Client: The target is a protein from Eubacteriales annotated as a phosphopantetheine attachment site, possibly just one domain of it.

Target sequence: MEIKQVILKILSSNTEIGEKIHNIKEDESLLDYGMDSLQMMRTVVEIEKALDFKFCDEDLLTANFTSIGSILASVKSVLSDTENN

Starting antibody Fv, each chain numbered sequentially: VH: QVQLQESGPGLVKPSETLSLTCTVSGGSVSSGGYSWGWIRQPPGKGLEWIGSIGEYEYTKYNPSLKSRVTISVDTSKNQFSLKMNSMTAADTAVYYCARLKRQLYYDDDGNDALFFEYWGQGTLVTVSS VL: QSALTQPPSVSGAPGQRVAISCTGSSANIGRGNAVHWYQQLPRTAPKLLIYGNSKRPSGVPDRFSGSQSGTSASLVITGLQPEDEADYFCQSVQGRNRLIVFGTGTKVTVL

Co-folded model of the target and the binder:
């Protein structure tokens, strides 16, 4: 399964957005669709589990998890880090 | 209680594709919190991780092998599989399947652990003309 | 580049203590990266021996112990027995992407 599809499934299952996630543009704020800080934290943990990696403290800025696009960029940054390969 | 068993051909010709299957019993490949991995060991040598497949069918691969490896899962048969293209004599090895377990917040320092809990018995694959 | 290095072999007489080192780097040992150990008896599959640096699964005798300090880990076998003659591998993850890496392996010989 592609990374974006994993992220969408996690957001659908772990936030009150649910299946509406498929109708949200990548640059739209998920906070405007009802995601709160608890749901954001759950999403972070589920992404780490699903992709077998770990965000460091500088990855865990709130702005990095408020849209599909920012989440995807944060994940791709960790997966492409050559110093940690 | 969980048992894993590799199956597939023991002999592969050079340049051809290896196809192996791991059958899981006493548990489900769909169980949350686990990934399913392939590891190989050339005769008399060490262990090399090939790749793993997780709960969302997300795959991770050893960067040195990534271009020629595909791991997939078949939940209806409770199996996961390895395909490796362009086999050479250097790929002659015992191939193991294994269950990969993750434990979050393992100790007071916030460490987590990612380890191979259960292993199959292994199957020797020889690449020879 | 991120191999975990172990001595190729160690030996001891029955009843003695042997230690196996696993030397890595800040990218694979420490800073949230735990070390795990596997025992591989002759012509058998590896078996989990120690996980999370120091935890023993059920059925593993307490004469096996693990520890981690800095960018290194150690497996210690006390009261060495003939059935402990095997290959031992350490394992951790590399970097934030948590790619699996195995140590080079150590053969334990019981004299």
């Amino acid at each position: 399964m592609e990374i974006k599809q994993v992220i969408l499934k996690i957001l659908s299952s772990n936030t009150e957005i649910g299946e509406k996630i498929h109708n949200i543009k990548e640059d739209e704020s998920l906070l405007d669709y009802g995601m709160d800080s608890l749901q954001m934290m759950r999403t972070v943990v589920e992404i780490e589990k699903a992709l077998d990696f770990k965000f460091c403290d500088e990855d865990l800025l709130t702005a990095n998890f408020t849209s599909i696009g920012s989440i995807l960029a944060s994940v791709k940054s960790v997966l492409s880090d050559t110093e940690n390969n | 209680q969980v048992q894993l068993q590799e199956s597939g051909p023991g002999l592969v010709k050079p340049s051809e594709t290896l196809s192996l299957t791991c059958t899981v019993s006493g548990g489900s490949v769909s169980s949350g919190g686990y990934s399913w991995g392939w590891i190989r060991q050339p005769p008399g040598k060490g262990l090399e991780w090939i790749g793993s497949i997780g709960e969302y069918e997300y795959t991770k691969y050893n960067p040195s092998l990534k271009s020629r490896v595909t791991i997939s899962v078949d939940t209806s048969k409770n199996q996961f599989s390895l395909k490796m293209n362009s086999m050479t004599a250097a790929d002659t090895a015992v191939y193991y399947c294994a269950r990969l377990k993750r434990q979050l917040y393992y100790d007071d320092d916030g460490n987590d652990a990612l380890f191979f809990e259960y292993w199959g018995q292994g199957t020797l694959v020889t690449v020879s003309s | 580049q991120s191999a975990l290095t172990q001595p190729p072999s160690v030996s001891g007489a029955p009843g003695q203590r042997v230690a196996i080192s696993c030397t890595g780097s800040s990218a694979n040992i420490g800073r949230g990266n735990a070390v795990h150990w596997y025992q591989q008896l002759p012509r058998t599959a590896p078996k989990l021996l120690i996980y999370g640096n120091s935890k023993r699964p059920s059925g593993v005798p307490d004469r096996f112990s693990g520890s981690q300090s800095g960018t290194s880990a150690s497996l210690v076998i006390t009261g060495l027995q003939p059935e402990d003659e095997a290959d031992y591998f350490c394992q951790s993850v590399q970097g934030r992407n948590r790619l699996i890496v195995f140590g080079t392996g150590t053969k334990v010989t019981v004299l």

Consultant: All structures and binding outcomes here are computational estimates, and none has been measured.

Client: With heavy S35→E + light R96→Y, would the complex be more or less stable?

Consultant: Less stable, by prediction, with no reliable placement on the target. Heavy S35 hydrogen-bonds to target D52, which glutamate would probably repel. Light R96 forms salt bridges with target D59 and D81, which tyrosine cannot replace. Either substitution could be responsible.

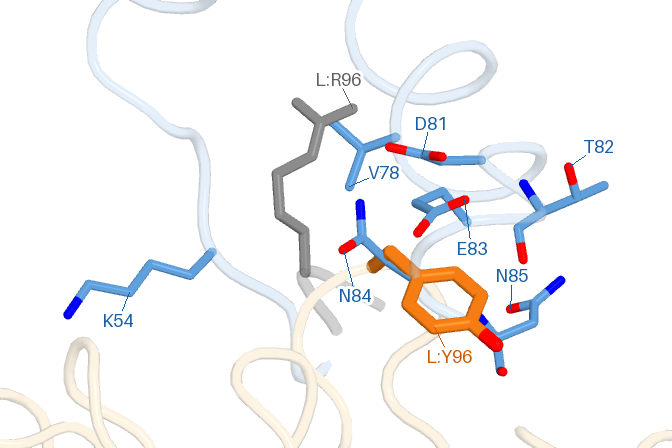
Light R96→Y overlaid on the earlier pose near target K54, V78 and D81, with the old side chain gray, the new one orange and target residues blue. In every panel, a dashed line is a polar contact in that particular model; the text follows the consensus of the predictions, so the two can differ.

Client: Is heavy L104→Q + light Q94→H a weaker or stronger partner?

Consultant: Apparently neither, in the model. Heavy L104 rests against target K49, whereas glutamine only grazes it. Light Q94 skims the target's tail, while histidine hydrogen-bonds to the backbone of E83 there. The gain and loss may cancel, and the starting design remains the reference.

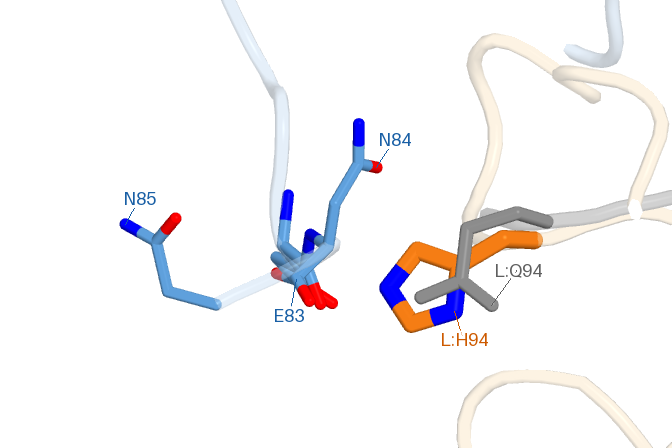
Light Q94→H beside target E83, N84 and N85.

Client: Is heavy L100→G + heavy L104→T + light R96→G predicted to bind more strongly?

Consultant: No, far more weakly, and its position becomes uncertain. Glycine removes the light R96 salt bridges, and threonine shortens the heavy side chain that meets target K49. Heavy L100 makes no lasting target contact but may support its loop.

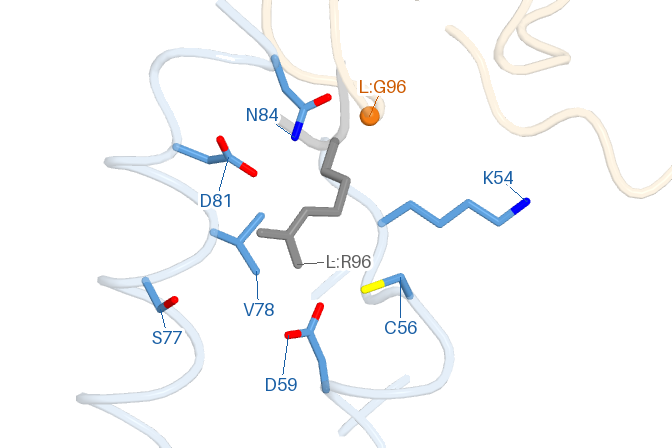
Light R96→G overlaid on the earlier pose near target K54, D59, V78 and D81.

Client: How should light G95→W + R96→Q + N97→Y rank against the reference?

Consultant: Below it in predicted binding, without a dependable pose. Glutamine lacks the charge that pairs light R96 with the target's aspartates. Bulky rings replace light G95, which has no steady contact, and light N97, which lies against target L79, so the loop may also be crowded.

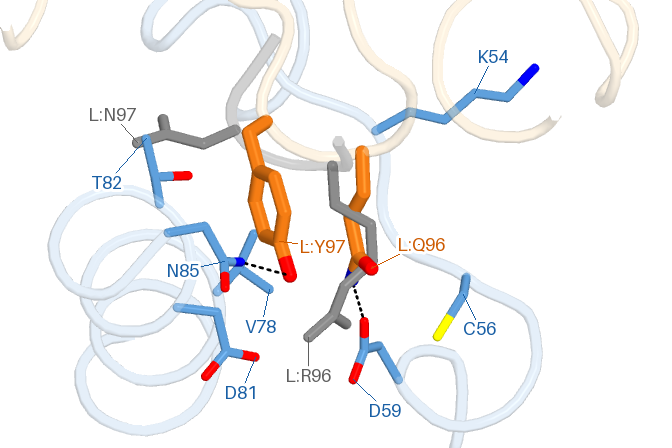
Light R96→Q + N97→Y near target K54, D59, V78 and D81.

Client: Is heavy E57→D + Q103→L + L104→Q deleterious to binding?

Consultant: No, it is predicted to be advantageous and becomes the reference. Heavy Q104 keeps leucine's contact with target K49 and adds a hydrogen bond to target E48, suiting that charged helix surface. Heavy 57 retains its backbone bond to target M1, and heavy 103 stays out of contact. Light R96 also gains a bond to the target S77 backbone. Since L104→Q appeared earlier in a neutral variant, it cannot take the credit alone.

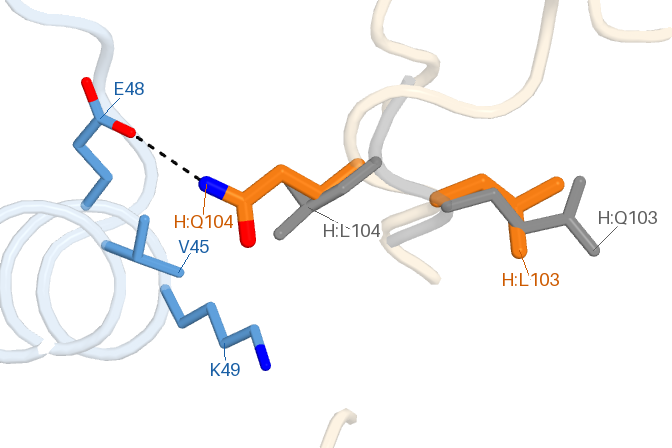
Heavy L104→Q + Q103→L near target V45, E48 and K49.

Client: Would heavy Y106→V + D107→P make the complex more or less stable?

Consultant: More stable, the model suggests, so both carry forward. Neither position holds a steady contact before or after, and heavy Y105 and D112 actually lose their interactions with target K54. The contacts don't explain the gain, though proline might stiffen CDR-H3 usefully.

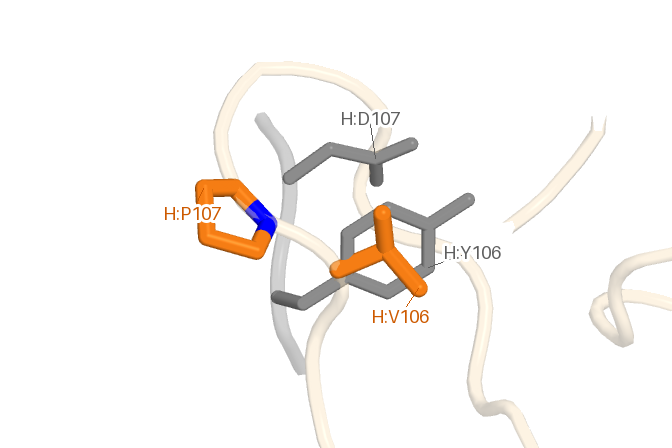
Heavy Y106→V + D107→P, with no target residue close enough to be drawn.

Client: Is heavy G33→S + heavy L114→S + light L99→P a weaker or stronger partner?

Consultant: Weaker, by prediction. Heavy 114 trades leucine's contact with target D52 for a hydrogen bond, but heavy S35 loses its own bond to that residue. Light L99 and heavy P63 both lose their hold on target T82. Heavy 33 stays out of contact. The new bond seemingly fails to repay the losses.

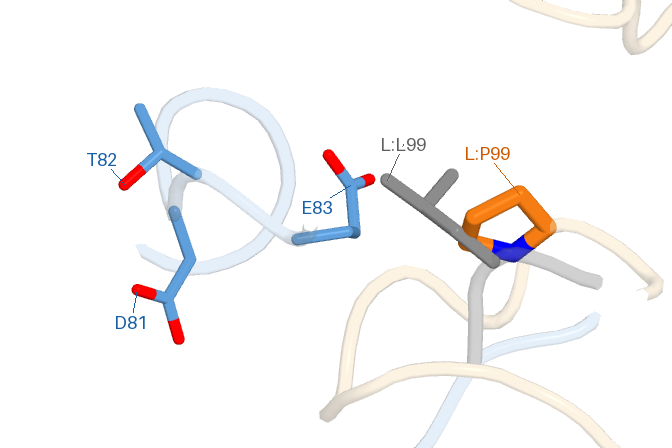
Light L99→P beside target D81, T82 and E83.

Client: Is heavy D112→E + light Q94→E predicted to bind more strongly?

Consultant: No, much more weakly. The longer heavy E112 does reach target K54 for a salt bridge. However, light E94 loses glutamine's faint contact with target T82 and E83, perhaps repelled by that acidic tail. The bonds from heavy S35 to target D52 and from light R96 to the target S77 backbone also disappear.

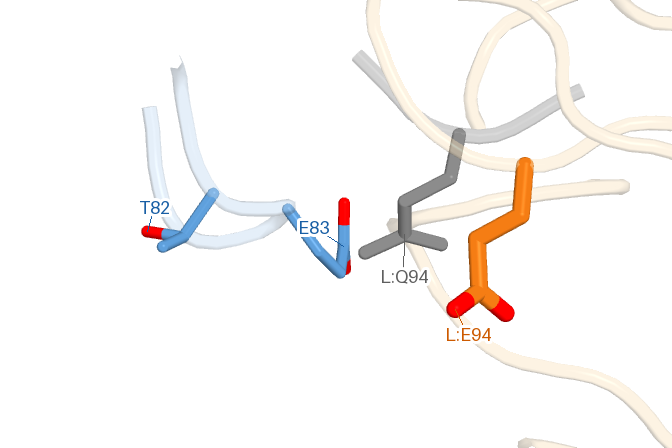
Light Q94→E near target T82 and E83.

Client: Where should heavy E55→L + Y105→I rank?

Consultant: Far below the reference in predicted binding. Leucine settles against target K49 and A50, which glutamate only brushes, and heavy 105 has no lasting contact either way. Light R96 loses a hydrogen bond to target S77, and light N97 loses contact with target V78. These changes hardly explain so large a drop.

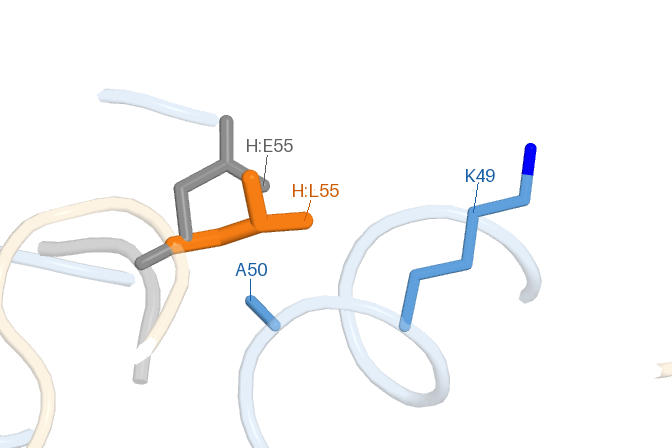
Heavy E55→L beside target K49 and A50.

Client: Is heavy K60→N + light A27→T + light Q94→E deleterious?

Consultant: Yes, severely so by prediction, and no trustworthy complex emerges. Heavy K60 hydrogen-bonds to the backbone of target L51 and D52, at the end of a helix, and asparagine is probably too short to do the same. Light A27 makes no steady contact, but light Q94→E again puts an acid near the acidic tail, so the blame is unclear.

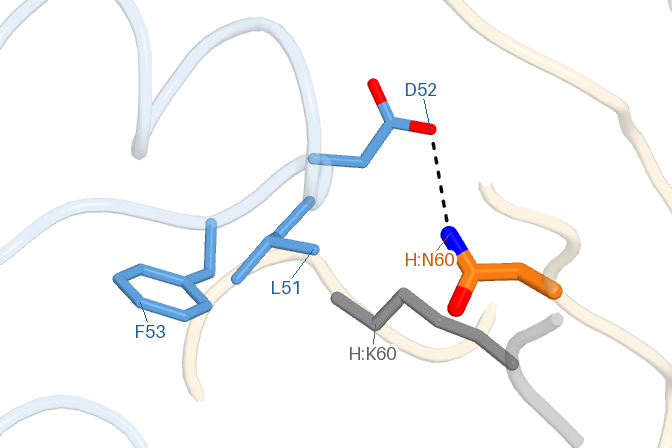
Heavy K60→N near target L51, D52 and F53.

Client: With light N97→F + R98→Q, would the complex be more or less stable?

Consultant: Much less stable in the prediction, with no settled pose. Light N97 touches target V78 and L79 and hydrogen-bonds to the backbone of target L79 and D81, which a phenyl ring cannot do. Light R98 lies along target F53 and K54, and the shorter glutamine may cover them less well.

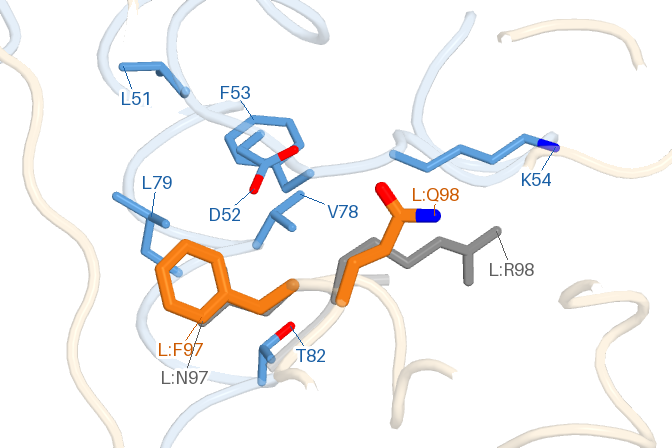
Light N97→F + R98→Q near target F53, K54, V78 and L79.

Client: Is heavy R102→W + light R96→W + light N97→Q a weaker or stronger partner?

Consultant: Far weaker, the model indicates, and it cannot be placed reliably. Heavy R102 bonds to the backbone of target E48 and F53, while light R96 engages target S77, D59 and D81. Tryptophan has neither arginine's charge nor its flexible reach. Glutamine at light 97 keeps the amide but may overshoot the target backbone.

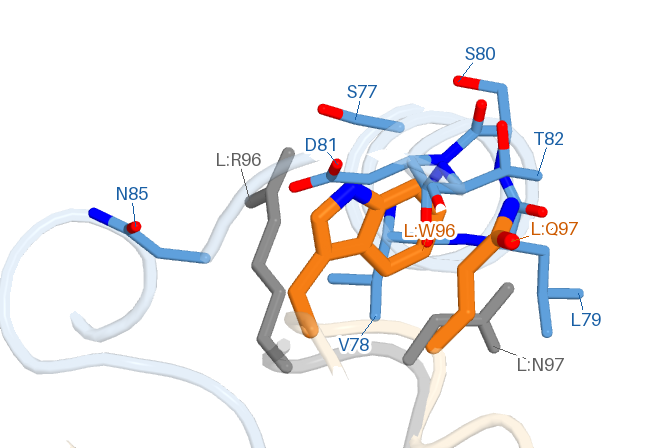
Light R96→W + N97→Q overlaid on the earlier pose near target S77, V78, L79 and D81.

Client: Is light A27→T + V93→T predicted to bind more strongly?

Consultant: Yes, and it becomes the reference. Light T27 reaches target N84, where alanine makes no steady contact, and a small polar side chain plausibly suits that polar tail. Light 93 stays clear of the target, though an indirect contribution is possible.

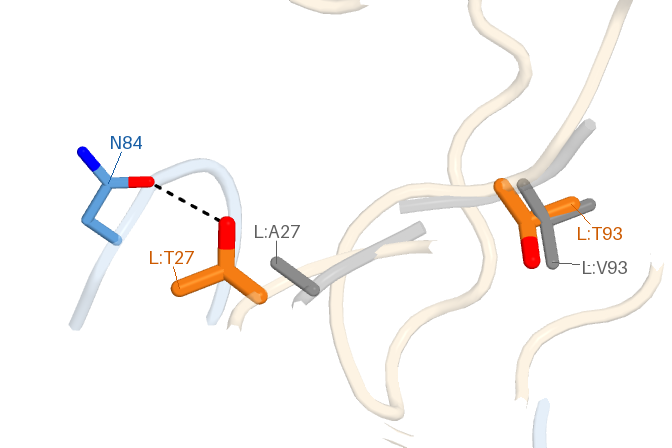
Light A27→T + V93→T, with target N84.

Client: How should heavy S35→T + light N97→F rank?

Consultant: Well below the reference, with a large predicted loss and a shifted pose. Heavy T35 loses serine's bond to target D52. Light F97 finds hydrophobic neighbours in target L51, F53 and L79 but gives up the bond to the L79 backbone. Heavy Y56 and Y58 slip off target V6 and I3, respectively. The ring may gain its contacts at the expense of the overall fit.

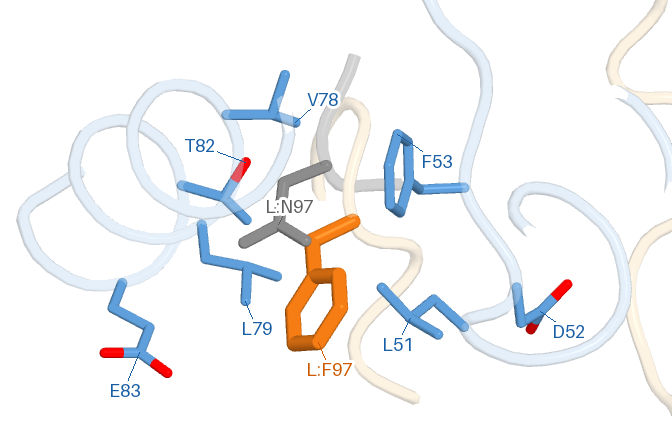
Light N97→F near target L51, F53, L79 and T82.

Client: Is heavy K60→N + light T27→A + light N97→G deleterious?

Consultant: Yes, the predicted loss is large, and the pose is again uncertain. The variant removes the lysine that bonds to the target L51 and D52 backbone, the threonine touching target N84, and the asparagine fitted against target V78, L79 and D81. Their separate costs are unknown.

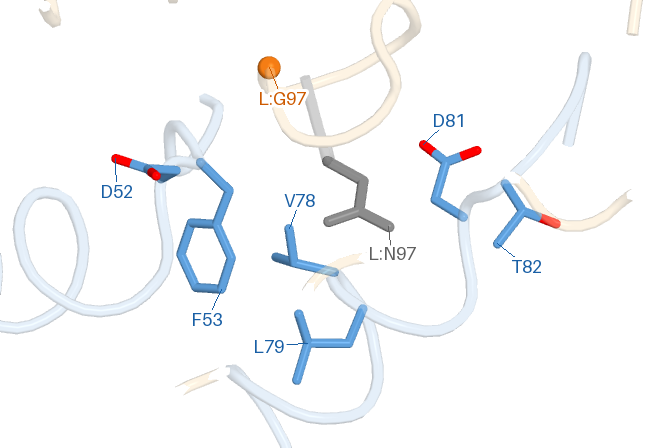
Light N97→G overlaid on the earlier pose near target V78, L79 and D81.

Client: Which design comes out best overall?

Consultant: The one carrying heavy E57→D + Q103→L + L104→Q + Y106→V + D107→P and light A27→T + V93→T. Its modelled interface is confident, and it is predicted to bind far better than the start.

Its sequence: VH: QVQLQESGPGLVKPSETLSLTCTVSGGSVSSGGYSWGWIRQPPGKGLEWIGSIGEYDYTKYNPSLKSRVTISVDTSKNQFSLKMNSMTAADTAVYYCARLKRLQYVPDDGNDALFFEYWGQGTLVTVSS VL: QSALTQPPSVSGAPGQRVAISCTGSSTNIGRGNAVHWYQQLPRTAPKLLIYGNSKRPSGVPDRFSGSQSGTSASLVITGLQPEDEADYFCQSTQGRNRLIVFGTGTKVTVL

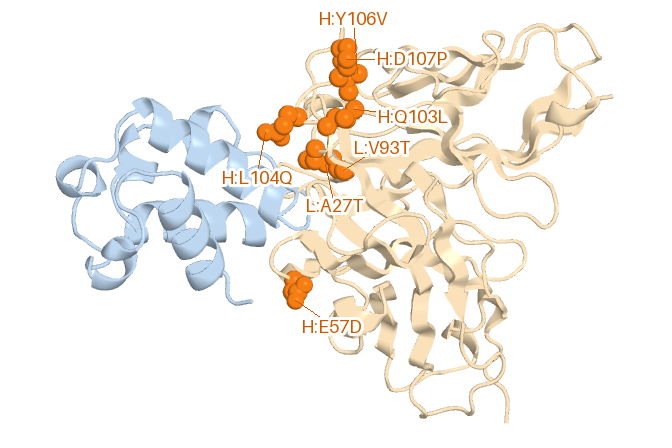
The final complex, with the target pale blue, the binder pale orange and side chains that differ from the start as orange spheres.

Client: What does this target want from a binder?

Consultant: The predictions favor long, positively charged side chains at its acids and exposed backbone: light R96 at target D59, D81 and S77, heavy K60 at target L51 and D52, and heavy R102 at target E48 and F53. They also favor small hydrogen-bonding residues, with heavy S35 at target D52 and light N97 at the target L79 backbone.

The aromatic heavy Y56 and Y58 cover the hydrophobic patch around target I3, V6, I10, A50 and L51. Light R98 lies along target F53 and K54, while the leucines at heavy 114 and light 99 meet target D52 and T82. The gains come with changes around this core, including polar residues at heavy 104 and light 27 and a remodelled CDR-H3.

Every variant replacing light R96, light N97, heavy K60 or heavy S35 fares worse, as do both with an acid at light 94. Because substitutions always come in groups, individual roles remain inferences. Still, the predictions argue against trading those polar anchors for bulk, or adding a local contact at the cost of the existing hydrogen bonds.